# A minibinder for a Methanothrix MoaD/ThiS family protein

The binder covered a stretch of exposed β-strands and adjoining loops on its target, a MoaD/ThiS family protein from Methanothrix sp. This surface had a hydrophobic middle and a cluster of arginines at one edge.

Target sequence: MRIRLRSFGSLRRYLGRDLMIEIDEGSLLRDVLLSLPEHERLLDGLKIRDDIYVLVNGRSVSDINTALNDGDEISIVPAIIGG

Starting binder, 94 residues: HFAEELKRKLRKLARFLPPEQAKILLSIFIAAIQDDEDDEDEPEFVSYMGRQNSGNEEILREAREIFRELKRRAKRDGGKEEVLRLLREVFREQ

This is the structural model for those sequences.
Amino acid sequence: MRIRLRSFGSLRRYLGRDLMIEIDEGSLLRDVLLSLPEHERLLDGLKIRDDIYVLVNGRSVSDINTALNDGDEISIVPAIIGG
Amino acid sequence: HFAEELKRKLRKLARFLPPEQAKILLSIFIAAIQDDEDDEDEPEFVSYMGRQNSGNEEILREAREIFRELKRRAKRDGGKEEVLRLLREVFREQ
Repeated sequence: MRIRLRSFGSLRRYLGRDLMIEIDEGSLLRDVLLSLPEHERLLDGLKIRDDIYVLVNGRSVSDINTALNDGDEISIVPAIIGG
Repeated sequence: HFAEELKRKLRKLARFLPPEQAKILLSIFIAAIQDDEDDEDEPEFVSYMGRQNSGNEEILREAREIFRELKRRAKRDGGKEEVLRLLREVFREQ
């Protein structure tokens, strides 16, 4: 199945602006995230870091075990932490 | 001046949204301003807003207009830091 990954801000240097990822059917969000270069910028162990938002089809998710479907869109957005 | 009027528009826009959506929208605006590239970020935040507020074209139109003003202001000398300060201020209020 094909997943669209979109990145914002400084994350684009490592992930690109718009990427198509081909992955096995039945894959989870974690499978996509762990496949990326420098995934430690997105994950702290098995949880999404506090300084980013991960959106699946425009909805914020915190559980990396979220199931994905063909054509899903993942967006990675830097979160504002502190003033 | 422009800074106060633009801040007032940002606050009004943020009040039309649930707090979580307002934070995400403001984070997208901040990321787009920080990224000094010529790429079009407008389709990305419009897609996000459409999924959260299906059928609310007036909010999307207002958000787009505010973003254009923010980008115009950010192009002025010293404007980028001023715009980021305004956005972060409104973000903290959410």

Initially, the binder's second helix lay against target Phe8, Tyr53, Leu55, Val77, Pro78 and Ile80. The following loop and third helix supplied acidic partners for target Arg6, Arg12 and Arg17, and that helix also reached the target loop at Asn57 and Gly58.

All structures and binding outcomes here were computed, not measured. Each mutant was compared with the template, the best binder up to that point, from which it was made.

## R51Q and Q52A

Consider R51Q with Q52A: predicted affinity stayed about level with the template's. In the third helix, Gln51 kept contact with target Asn57 but lost the arginine's packing against Gly58 and salt bridge to Glu73. Ala52 gave up a hydrogen bond to the target's Gly58 backbone. These polar links apparently contributed little, and the template was retained.

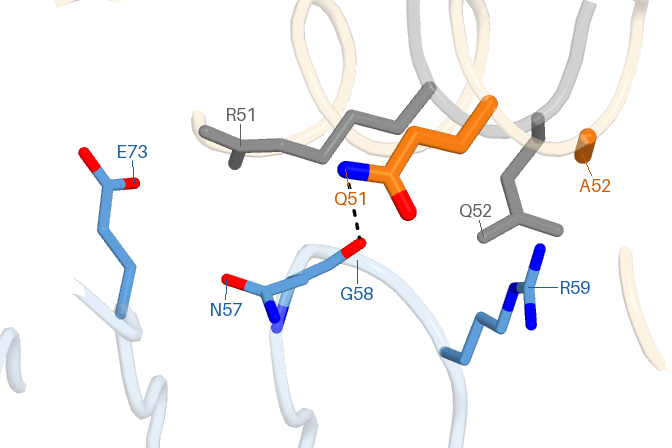
R51Q and Q52A, with old side chains gray, new ones orange, and target Asn57, Gly58, Arg59 and Glu73 blue. Only one of the repeated predictions is pictured each time, with dashes for its possible hydrogen bonds; only those that persist from model to model count as bonds in the text.

## R51Q

R51Q alone probably left modelled binding about as tight, and was not adopted. This again suggested that the salt bridge to target Glu73 was dispensable, although the mutant's placement was too uncertain to show what the glutamine touched.

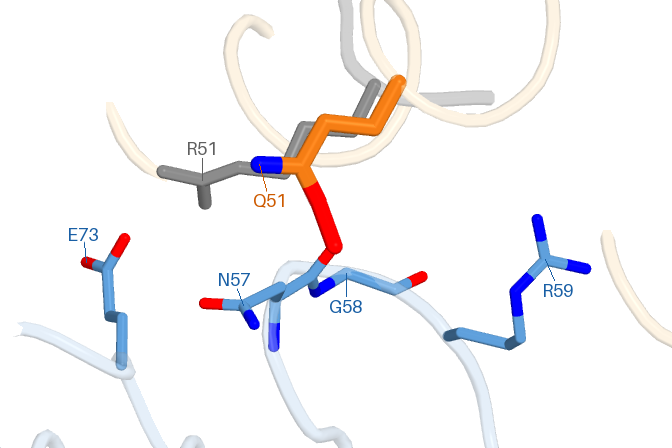
R51Q beside target Asn57, Gly58, Arg59 and Glu73.

## I24Y, Q52R and R92A

When introduced together, I24Y, Q52R and R92A impaired predicted binding and were dropped. Binder Ile24 had rested on target Tyr53 and Leu55, Gln52 had bonded to target Gly58, and Arg92 had touched the target's terminal Gly83. Tyrosine may have been too bulky at position 24, but without a reliable structure no single mutation could be blamed.

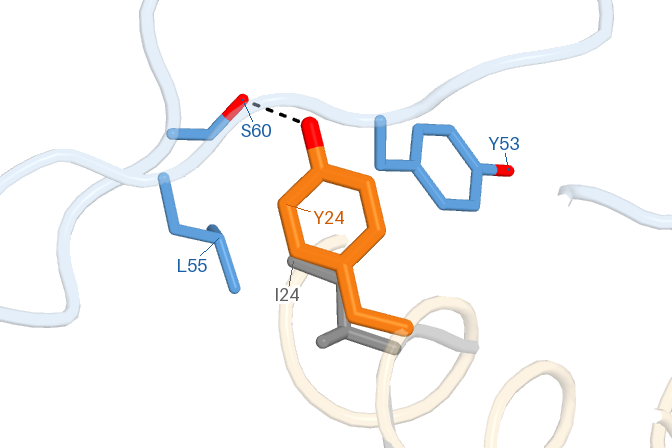
I24Y beside target Tyr53, Leu55 and Ser60.

## I24L and A31K

The thing to know about I24L with A31K is that it weakened the predicted interaction. Both altered the second helix, where Ile24 had met target Tyr53 and Leu55, and Ala31 had fitted against target Phe8 and Pro78. A long, charged lysine plausibly suited that nonpolar spot poorly, though leucine's different branching could also have mattered. The mutant's position was unresolved, and neither mutation was kept.

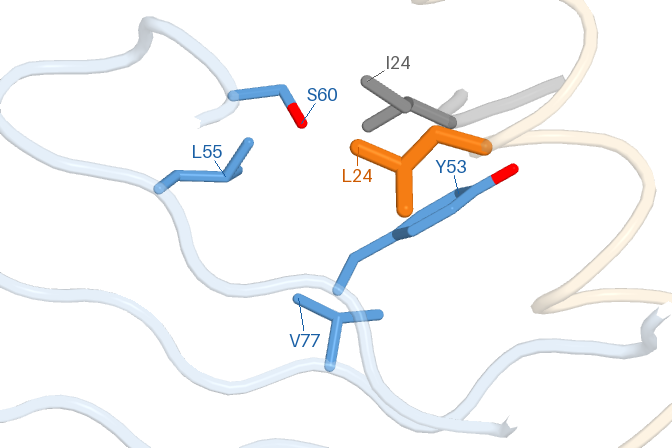
I24L near target Tyr53, Leu55, Ser60 and Val77.

## S27F and D39Q

Our read on S27F with D39Q: probably a loss in predicted affinity. Binder Ser27, in the second helix, had grazed target Tyr53 and the Val77 to Ile80 stretch, perhaps leaving no room for a ring. D39Q removed a charge that had paired with target Arg12 and Arg17. No dependable arrangement emerged to separate these explanations, and the pair was discarded.

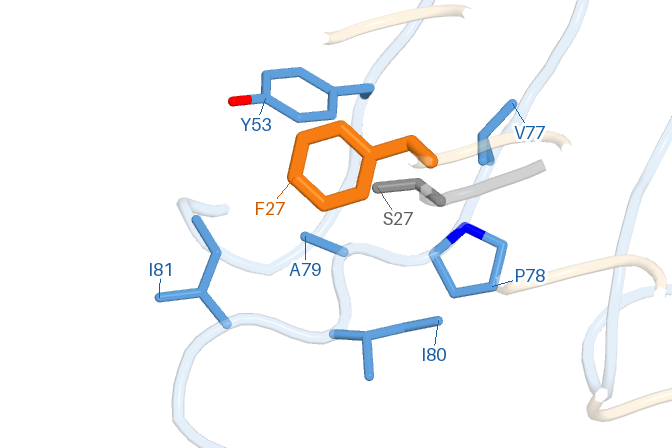
S27F with target Tyr53 and Val77 through Ile81.

## Q34E, D41P and R73G

Computed outcome of Q34E, D41P and R73G: the complex was about as stable, so the template stood. Binder positions 34 and 73 had no persistent target contact before or after. Proline at 41, early in the third helix, removed a salt bridge to target Arg12, a loss that neighbouring acidic residues may have cushioned.

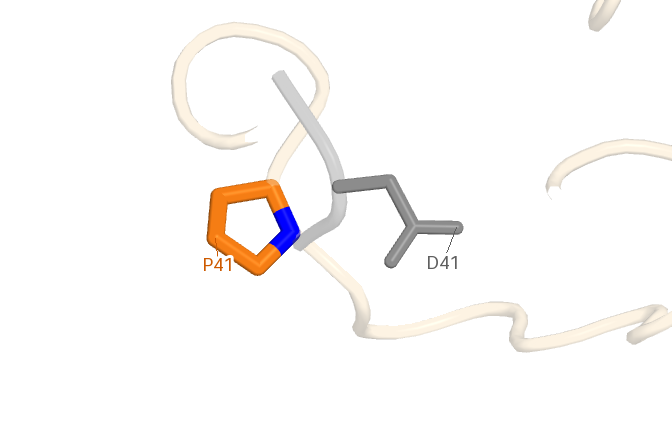
D41P, with the old binder overlaid on the new pose and no target residue close enough to draw.

## Q34E

Taken alone, Q34E neither raised nor lowered predicted affinity appreciably and was left out. At the end of the second helix, neither glutamine nor glutamate engaged the target steadily, so the added charge apparently found no partner.

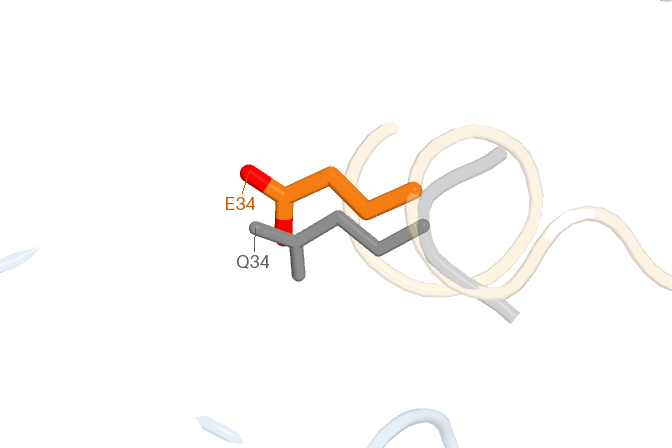
Q34E, with no target residue near enough to show.

## I24A, E44Q and R51N

I24A, E44Q and R51N probably left the binder holding less tightly, by prediction, and were set aside. Alanine removed much of the side chain that had covered target Tyr53 and Leu55. The other mutations neutralized Glu44, partner to target Arg6 and Arg12, and Arg51, partner to target Glu73. Lost packing or charge pairing could have been responsible, but the new contacts could not be assigned.

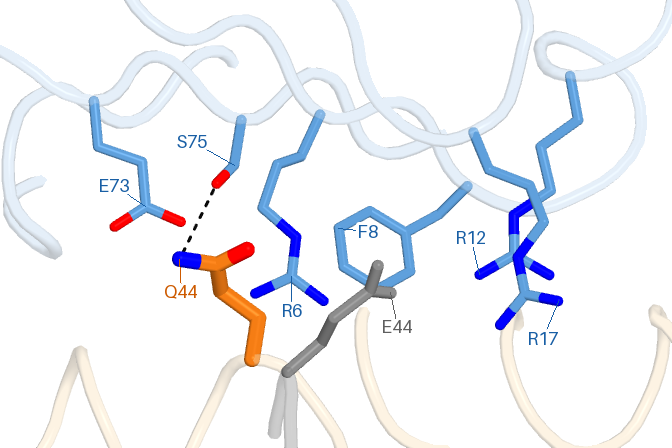
E44Q among target Arg6, Phe8, Arg12, Arg17, Glu73 and Ser75.

## D41P and F91A

When introduced together, D41P and F91A improved predicted binding, and this mutant became the template. The contacts did not explain the gain. Binder Asp41 had paired with target Arg12, and Phe91, in the fifth helix, had leaned on target Ile80, whereas neither replacement made a lasting contact. Binder Glu44 also let go of target Phe8 and Arg12. The earlier neutral mutant containing D41P hinted at a role for F91A, but neither was tested alone.

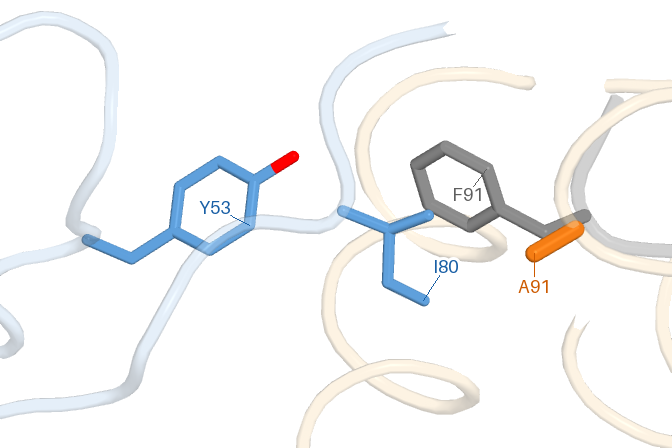
F91A with target Tyr53 and Ile80.

## R51Q and Q52V

The point about R51Q with Q52V is that it left the predicted interaction much as it was. In this template, Arg51 had no consistent partner and Gln52 only brushed target Arg59. Gln51 skimmed target Asn57, Gly58 and Glu73, while Val52 settled against target Gly58. That packing seemingly added little, and the pair was not retained.

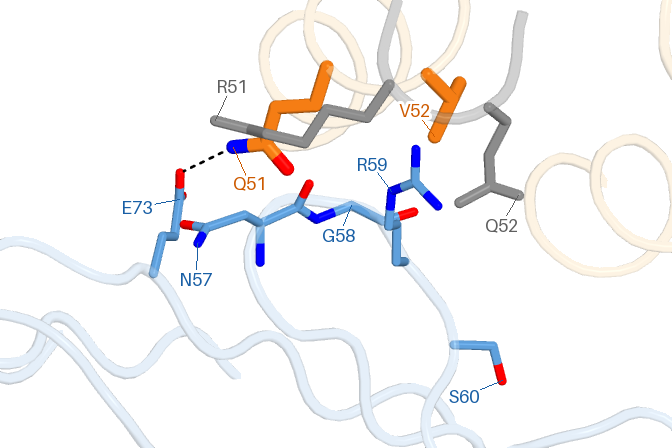
R51Q and Q52V near target Asn57 through Ser60 and Glu73.

## I24V, E44L and L84R

Our read on I24V, E44L and L84R: probably a gain in predicted affinity. All three entered the template. In the third helix, Glu44's salt bridge to target Arg6 gave way to leucine packing against target Phe8 and Ser75, plausibly a better match for an exposed aromatic ring. The smaller Val24 kept target Tyr53 but lost Leu55, and binder Tyr48 left target Gly58. Binder position 84 had no steady contact either way. Credit belonged to the set.

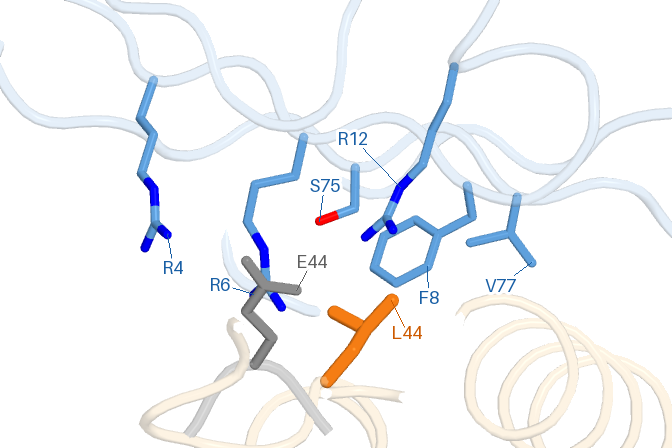
E44L among target Arg6, Phe8, Arg12, Ser75 and Val77.

## L44S

Computed outcome of L44S: it greatly destabilized the complex, so leucine stayed. Serine still touched target Phe8 and gained a hydrogen bond to Arg12, but lost Ser75. Binder Ala31 parted from target Phe8, and Asp35 lost its salt bridge to target Arg12. New packing by binder Val24, Ile28 and Asp35 did not compensate. This single mutation suggested that nonpolar bulk at 44 was worth more than a hydrogen bond.

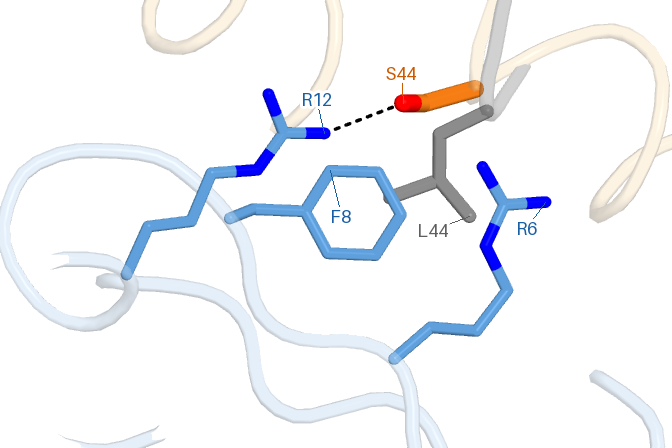
L44S near target Arg6, Phe8 and Arg12, with the old binder overlaid on the new pose.

## E20R and R51Q

Consider E20R with R51Q: predicted affinity rose, and both were carried forward. In the second helix, Glu20 had grazed target Tyr53, while Arg20 found no stable partner. Gln51 lay against target Gly58 and Arg59, losing the packing and backbone hydrogen bond that Arg51 had by now formed with target Asn57. These contacts offered no clear reason for the gain. R51Q had been neutral on earlier templates, which pointed only tentatively to E20R.

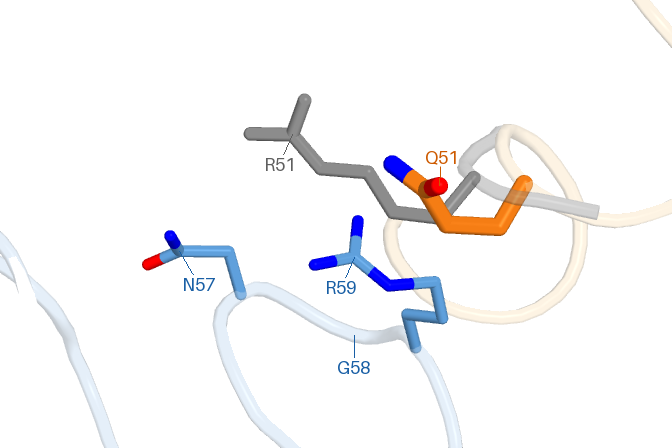
R51Q against target Asn57, Gly58 and Arg59.

## Y48F

Y48F left the binder predicted to hold the target far more tightly, and joined the template. In the third helix, Tyr48 had rested on target Leu55, whereas phenylalanine only brushed Leu55 and Gly58. The gains appeared elsewhere: binder Arg20 lay against target Tyr53 and hydrogen-bonded to Ser60, and binder Val24 reached target Leu55. Binder Asp35 released target Gly9 and Arg12. Removing the hydroxyl may have let the helices settle better over the hydrophobic patch.

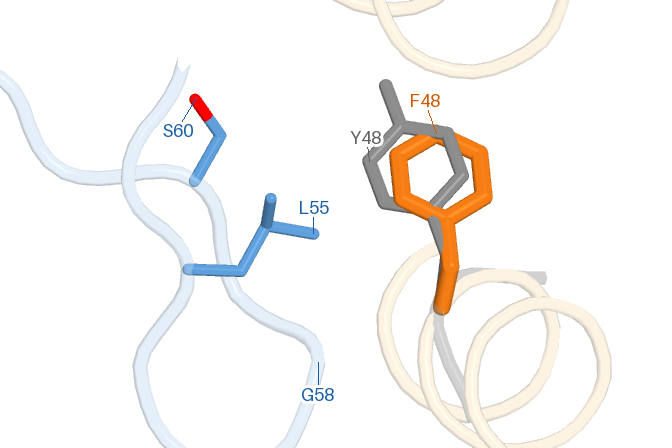
Y48F beside target Leu55, Gly58 and Ser60.

## R20Y

When introduced into this binder, R20Y had little effect on predicted binding, and arginine remained. Tyrosine preserved the packing against target Tyr53 without the hydrogen bond to Ser60. Either that bond mattered little or the aromatic ring made up for it.

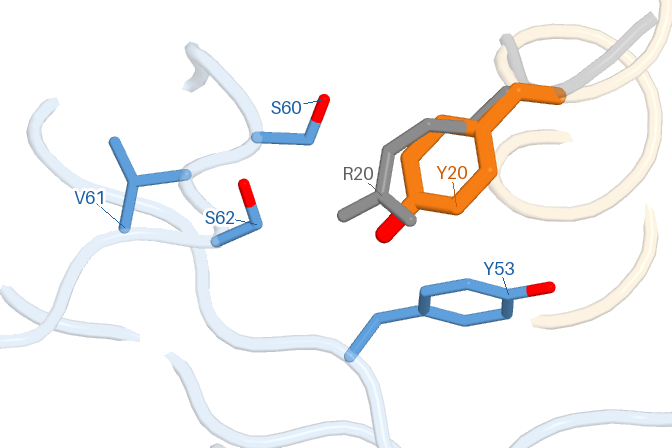
R20Y near target Tyr53, Ser60, Val61 and Ser62.

## Q34E and E40A

The thing to know about Q34E with E40A is that it left the predicted interaction about the same. Binder position 34 lost faint contacts with target Gly9 and Ser10. Binder Glu40 had paired with target Arg12 and Arg17 but sat near the like-charged Asp18, whereas alanine touched target Phe8. Relieved repulsion and new packing may have offset the lost salt bridges. Neither mutation was kept.

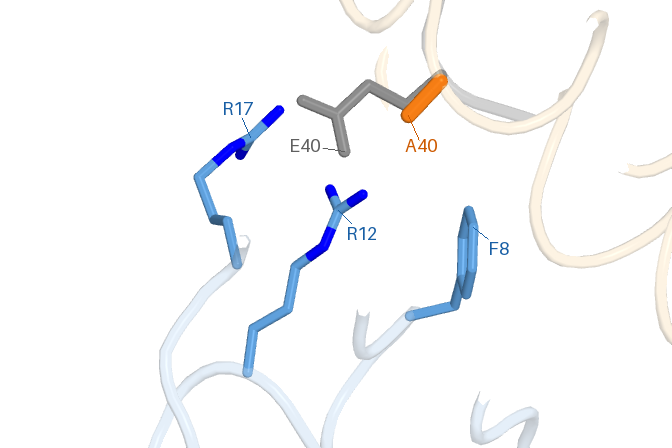
E40A with target Phe8, Arg12 and Arg17.

## The final design and what the target favored

The best design was the Y48F mutant, which also carried E20R, I24V, D41P, E44L, R51Q, L84R and F91A. It was predicted to bind far better than the start, with a confidently modelled interface.

Final binder: HFAEELKRKLRKLARFLPPRQAKVLLSIFIAAIQDDEDDEPEPLFVSFMGQQNSGNEEILREAREIFRELKRRAKRDGGKEEVRRLLREVAREQ

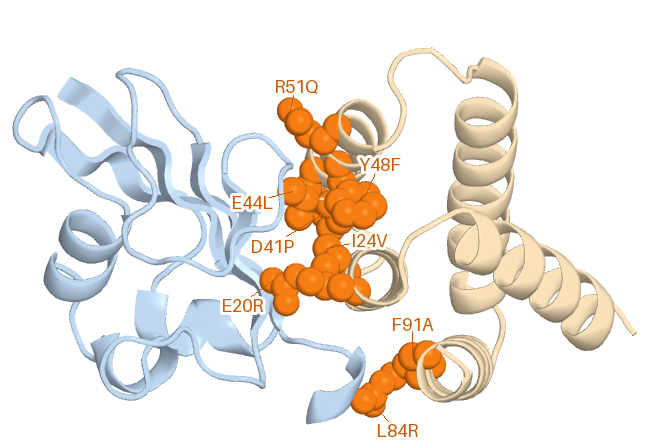
The final complex, with the target pale blue, the binder pale orange, and side chains that differ from the start as orange spheres.

The predictions favored nonpolar coverage of the target's strands. The clearest evidence supported leucine over serine at binder position 44, against target Phe8, and phenylalanine over tyrosine at 48, near target Leu55. Compact side chains filled in around them: Val24 on target Tyr53 and Leu55, Ala31 and Pro41 on target Phe8, and Ser27 bonded to the backbone of target Ile80. Binder Leu26, Ile30, Arg88 and Ala91 surrounded that isoleucine.

The edges were more tolerant. Binder position 20 accepted arginine or tyrosine against target Tyr53, and glutamine at 51 suited the target's Asn57 loop. Binder Asp38 and Glu40 paired with target Arg12 and Arg17, though Glu40 appeared replaceable. Above all, the predictions argued against a small polar residue at 44. Less certainly, since these came only in combinations, they disfavored bulky or charged replacements such as Phe27 and Lys31, and a much larger or smaller side chain at 24.